Side-chain swaps in a nanobody modelled against a Novosphingobium mechanosensitive ion channel family protein

Target sequence: MAGSLKKLTYGDSEGRIVLPVGVAYGSEPEKVRKLLADIAVSHEKVLGDPPPRVVIDTLGDNAINLNLLCFLGDVNQRMTVRSDLYFAIIKALDEVGISIPYPQRELWLHDARMPQAAKDL

Starting nanobody sequence: QVQLAESGGGLVQPGGSLRLSCSASGGDGEIHIMGWYRQAPGKQRELVASIFMASPSFTNYADSVKGRFTISRDNVEKRVYLEMNNLKPEDTAVYYCNAIRDGTKYWGQGTQVTVSS

The site lay mainly on two helical stretches of the target, Lys34 to Ser42 and Lys91 to Val96, with loop residues Glu44, Pro51 and Pro52 alongside. All structures and outcomes here were computed, and no affinity was measured. Residues are numbered sequentially along each chain, without an antibody numbering scheme. Every swap was made in the nanobody, and each candidate was compared with the parent, the best design up to that point.

The first candidate, I100E in CDR3, was predicted to bind worse. Ile100 had rested against target Asp38, Val41 and Ser42, whereas the glutamate version could not be placed with confidence. A negative charge beside Asp38 may have been repelled.

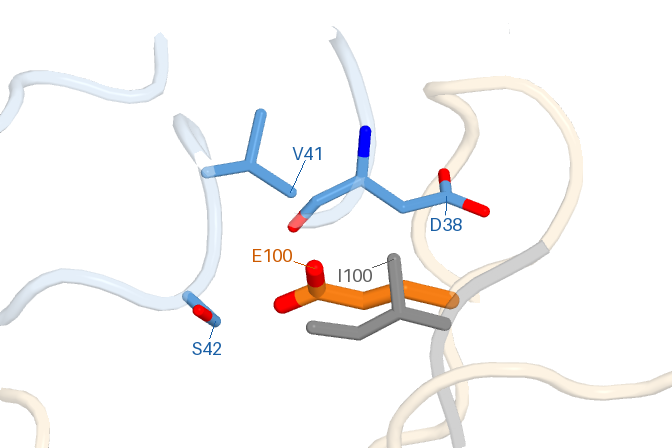
The I100E swap with target Asp38, Val41 and Ser42, showing the old side chain in gray, the new one in orange and target residues in blue. Throughout, dashed lines are the polar contacts of just the one model drawn; the description keeps to bonds found in a majority of the models.

With F52V in CDR2, computed binding went down. Phe52 had covered a nonpolar patch formed by target Leu35, Ala92 and Val96. No reliable complex emerged with valine, which is hydrophobic but probably too short to span that patch.

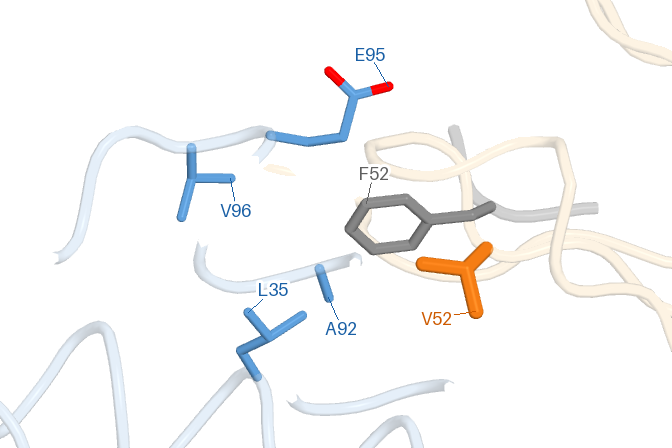
The F52V swap with target Leu35, Ala92, Glu95 and Val96.

F58E, also in CDR2, was predicted to diminish binding. The ring had lain against target Ala88 and Lys91, and the candidate's placement was uncertain. Glutamate might in principle pair with that lysine, but target Glu95 was nearby and may have opposed it.

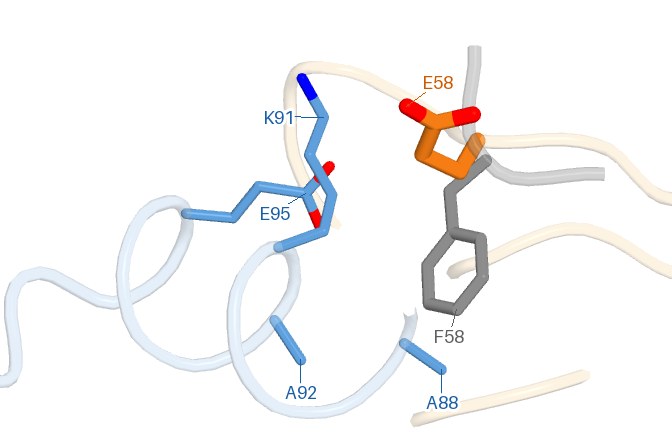
The F58E swap with target Ala88, Lys91, Ala92 and Glu95.

The modelled interaction got weaker with F52S. Again no dependable arrangement was found. A small, polar serine would presumably leave target Leu35, Ala92 and Val96 without the cover that the ring had supplied.

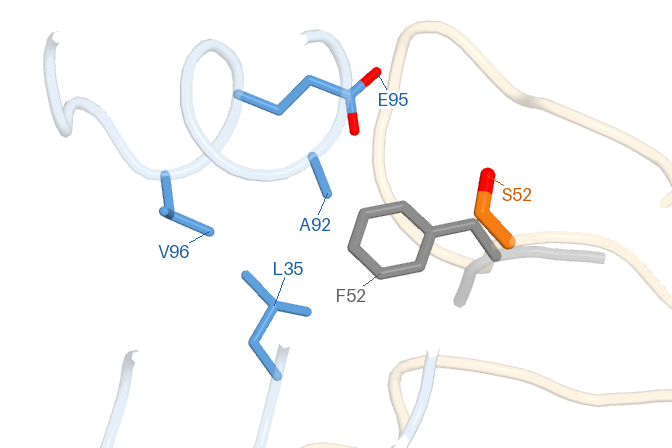
The F52S swap with target Leu35, Ala92, Glu95 and Val96.

A candidate combining H32Q in CDR1 with F58K was predicted to bind worse. His32 had touched target Lys34, Leu35 and Asp38 and hydrogen-bonded to the aspartate, while the new lysine would sit near target Lys91. Disturbed histidine contacts or like-charge repulsion could have been responsible, but the pose was unresolved and the swaps could not be separated.

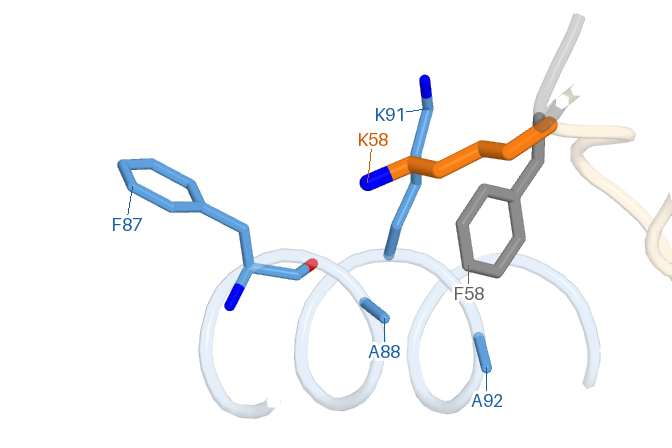
The F58K swap, with the candidate laid onto the parent's pose, beside target Phe87, Ala88, Lys91 and Ala92.

With F58N, computed binding went up sharply, and this candidate became the parent. Asn58 kept the contact with target Lys91, exchanged Ala88 for Glu95 and formed a hydrogen bond to that glutamate. A neutral amide seems suited to this spot, since it can donate a hydrogen bond without bringing a charge between two oppositely charged residues. Nanobody His32 lost its packing against target Asp38 but retained the hydrogen bond.

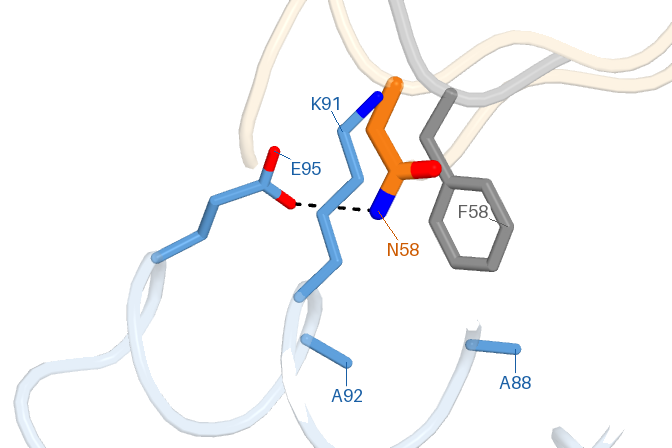
The F58N swap with target Ala88, Lys91, Ala92 and Glu95.

Together, I33S in CDR1 and S57G in CDR2 were predicted to diminish binding greatly. Ile33 had touched target Ser42, and Ser57 had made a backbone hydrogen bond with target Lys91. The candidate had no trustworthy pose. Lost bulk at position 33 or a more flexible loop at 57 could each have contributed.

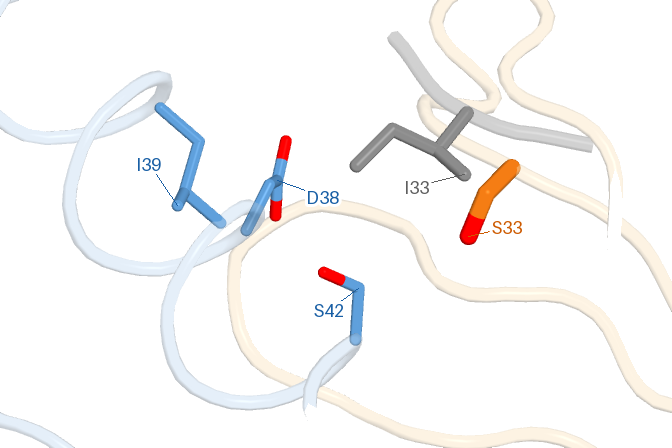
The I33S swap with target Asp38, Ile39 and Ser42.

S55V in CDR2 made the modelled interaction much weaker. Valine still touched target Glu95 but could not reproduce the serine's hydrogen bond to it. Elsewhere, nanobody Phe52 traded target Glu95 for Ile39, His32 regained packing on target Asp38, and Asp102 left target Lys34. Putting a nonpolar group against the carboxylate was probably the main cost.

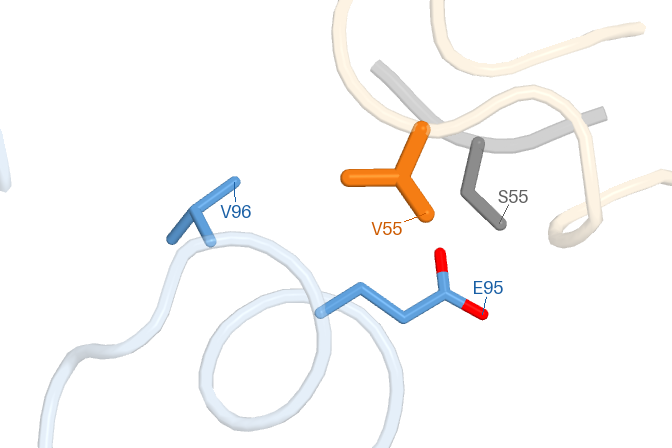
The S55V swap with target Glu95 and Val96.

The candidate carrying K105N in CDR3 was predicted to bind far worse. Lysine's long side chain had lain against target Val41, which asparagine only grazed, and nanobody Phe52 lost contact with target Glu95. Reach appeared to matter, although these small changes did not fully explain so large a drop.

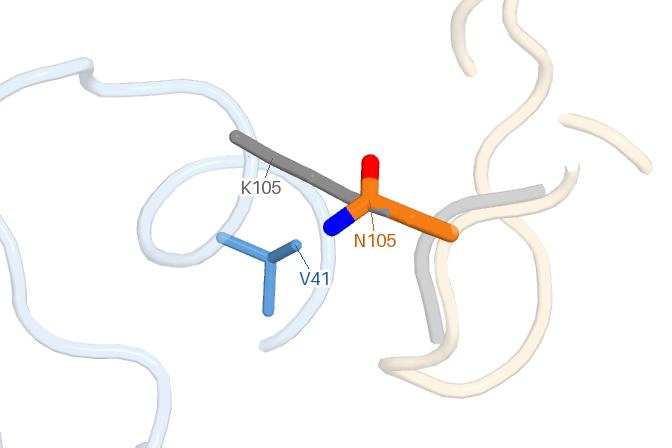
The K105N swap with target Val41.

Computed binding went down with N58L. Leucine, similar in size, still touched target Lys91 and Glu95 but made no hydrogen bond, suggesting that the amide's polarity counted. Nanobody His32 picked up packing on target Asp38, while Phe52 lost it on Glu95.

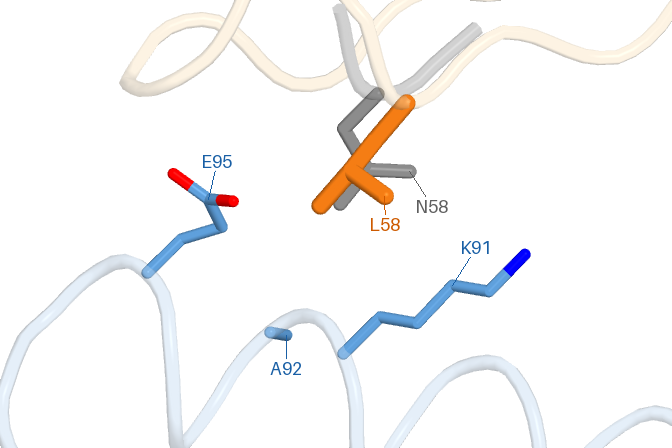
The N58L swap with target Lys91, Ala92 and Glu95.

F52Y was predicted to diminish binding. Tyrosine kept target Ala92 and reached Ile39, but gave up Leu35, Glu95 and Val96. Nanobody His32 and Ile33 gained packing on target Asp38, Ser57 gained a hydrogen bond to Glu95, and framework Leu47 lost target Glu44. The added hydroxyl may have pushed the ring off the nonpolar patch, a loss the new contacts apparently did not offset.

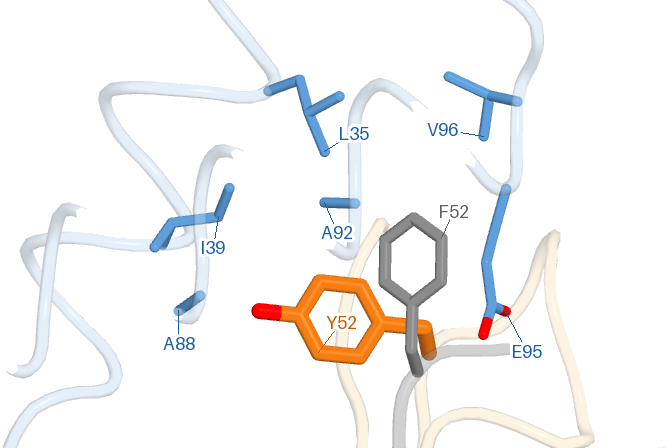
The F52Y swap with target Leu35, Ile39, Ala88, Ala92, Glu95 and Val96.

With H32V, the modelled interaction got much weaker. Histidine had packed against target Lys34 and Leu35 while hydrogen-bonding to Asp38, and the valine candidate could not be reliably positioned. Valine offers neither a flat ring nor a side-chain donor, and both may have been useful here.

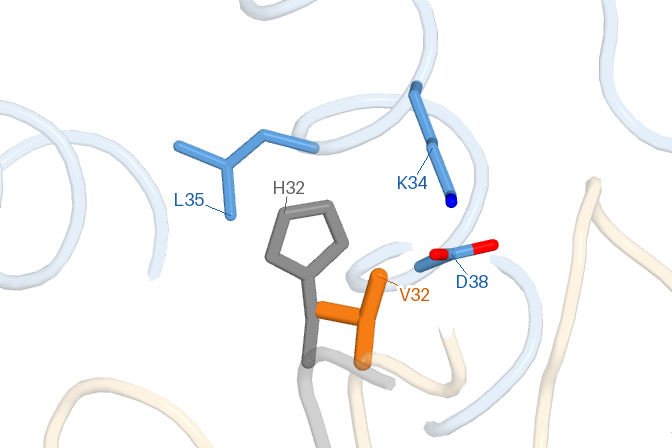
The H32V swap with target Lys34, Leu35 and Asp38.

The pair F52M and D102H, the latter in CDR3, was predicted to bind worse. Like tyrosine, methionine touched target Ile39 and Ala92 and lost Leu35, Glu95 and Val96, while nanobody His32 and Ile33 gained packing on target Asp38. His102 preserved the aspartate's contact with target Lys34 and its backbone hydrogen bond to Asp38. The contacts pointed toward position 52, but removing a negative charge near Lys34 could also have mattered.

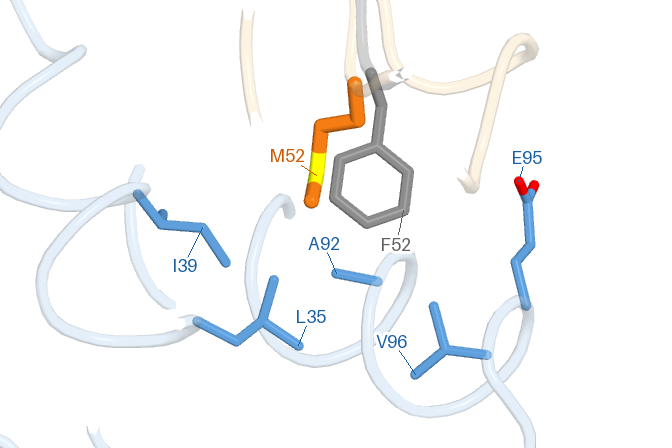
The F52M swap with target Leu35, Ile39, Ala92, Glu95 and Val96.

I100V and G103A, both in CDR3, were together predicted to boost binding, and both passed into the new parent. Val100 kept target Asp38 but no longer reached Val41 or Ser42. Ala103 retained the glycine's backbone hydrogen bond to Asp38, and nanobody Asp102 lost contact with target Lys34. The contacts did not explain the gain. Alanine may have stiffened the loop, or valine eased its fit, but neither was tested alone.

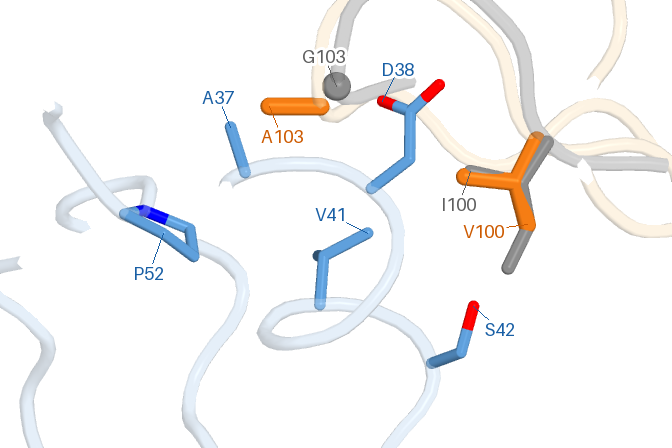
The I100V and G103A swaps with target Ala37, Asp38, Val41, Ser42 and Pro52.

Computed binding went down steeply with E30R in CDR1 plus R101K in CDR3. Both original residues had only brushed target Asp38, yet the candidate gave no credible pose. Direct contacts offered little explanation, and a change in loop shape or overall charge was possible.

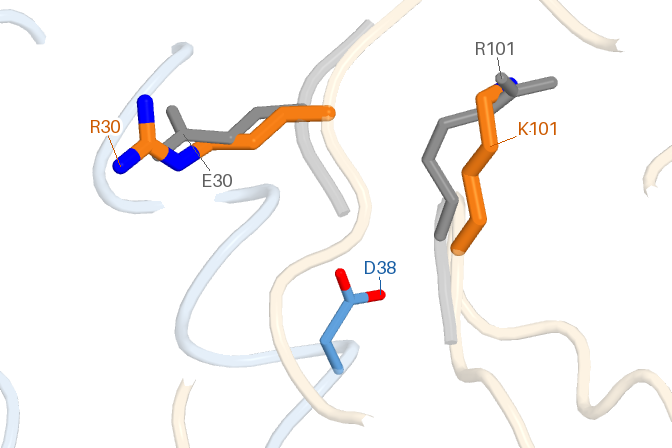
The R101K and E30R swaps with target Asp38.

The I33V candidate was predicted to bind much worse. In this parent Ile33 lay against target Ile39, whereas the shorter valine touched Ser42 instead. Nanobody Phe52 also lost target Val96, and Asn58 lost both its packing and its hydrogen bond with Glu95. Removing one carbon thus seemed to unsettle the fit across both helices.

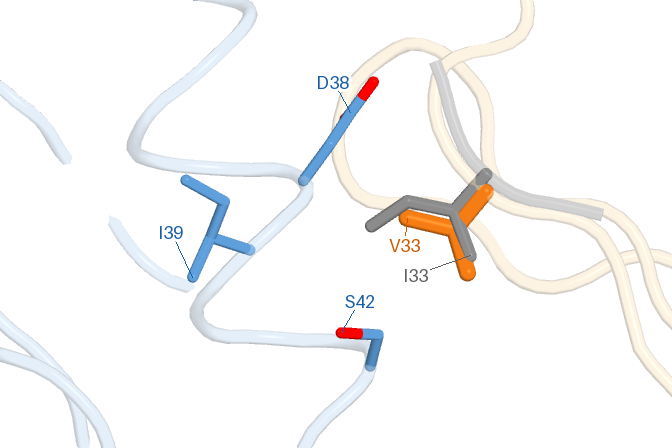
The I33V swap with target Asp38, Ile39 and Ser42.

The modelled interaction got stronger with I33F, which was kept in the parent. Phenylalanine held the contact with target Ile39 and added one with Asp38. The larger nonpolar side chain probably filled this space more completely, consistent with the losses in both candidates that had smaller residues here.

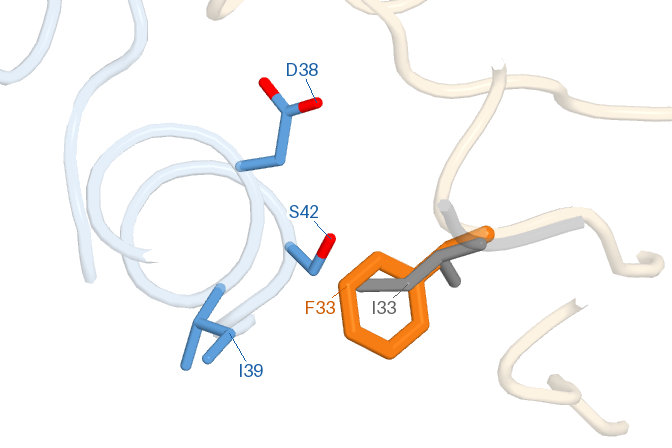
The I33F swap with target Asp38, Ile39 and Ser42.

S55L was predicted to diminish binding severely. Leucine stayed against target Glu95 but lacked the serine's hydrogen bond. As with valine, nonpolar contact seemed a poor substitute for a small hydroxyl-bearing side chain beside this carboxylate.

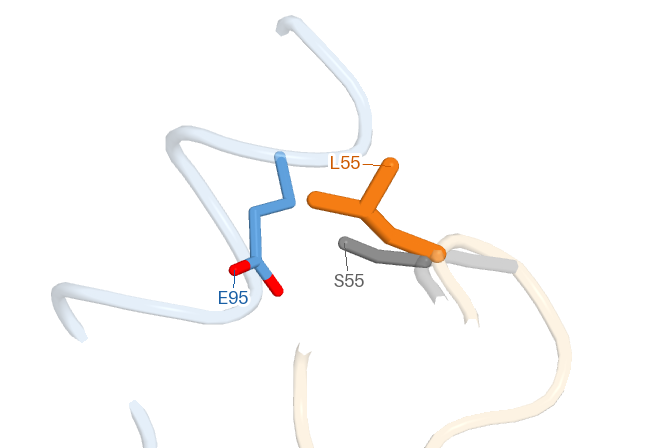
The S55L swap with target Glu95.

The best design overall carried I33F, F58N, I100V and G103A. It had a confidently modelled interface and was predicted to bind far better than the starting nanobody.

Final nanobody sequence: QVQLAESGGGLVQPGGSLRLSCSASGGDGEIHFMGWYRQAPGKQRELVASIFMASPSNTNYADSVKGRFTISRDNVEKRVYLEMNNLKPEDTAVYYCNAVRDATKYWGQGTQVTVSS

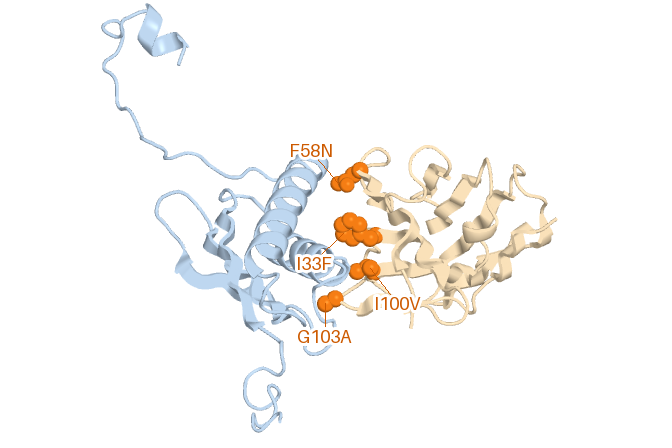
The whole final complex, with the target in pale blue, the nanobody in pale orange and the side chains that differ from the start as orange spheres.

Overall, the predictions favored a binder that offered hydrogen bonds to two acidic target residues and covered the nonpolar surface between them. Target Asp38 was held by nanobody His32 and the backbone at positions 102 and 103, and target Glu95 by the small, neutral, polar Ser55 and Asn58. Phenylalanine was preferred at nanobody position 52, over target Leu35, Ala92 and Val96, and at position 33, against target Ile39. In CDR3, the predictions favored Val100 and Ala103 as a pair, along with the long Lys105, which in the final model hydrogen-bonded to the backbone of target Val41. They disfavored glutamate at nanobody positions 58 and 100, nonpolar replacements for the hydrogen-bonding side chains at 32, 55 and 58, shorter side chains at 33 and 105, and every alternative tried for Phe52.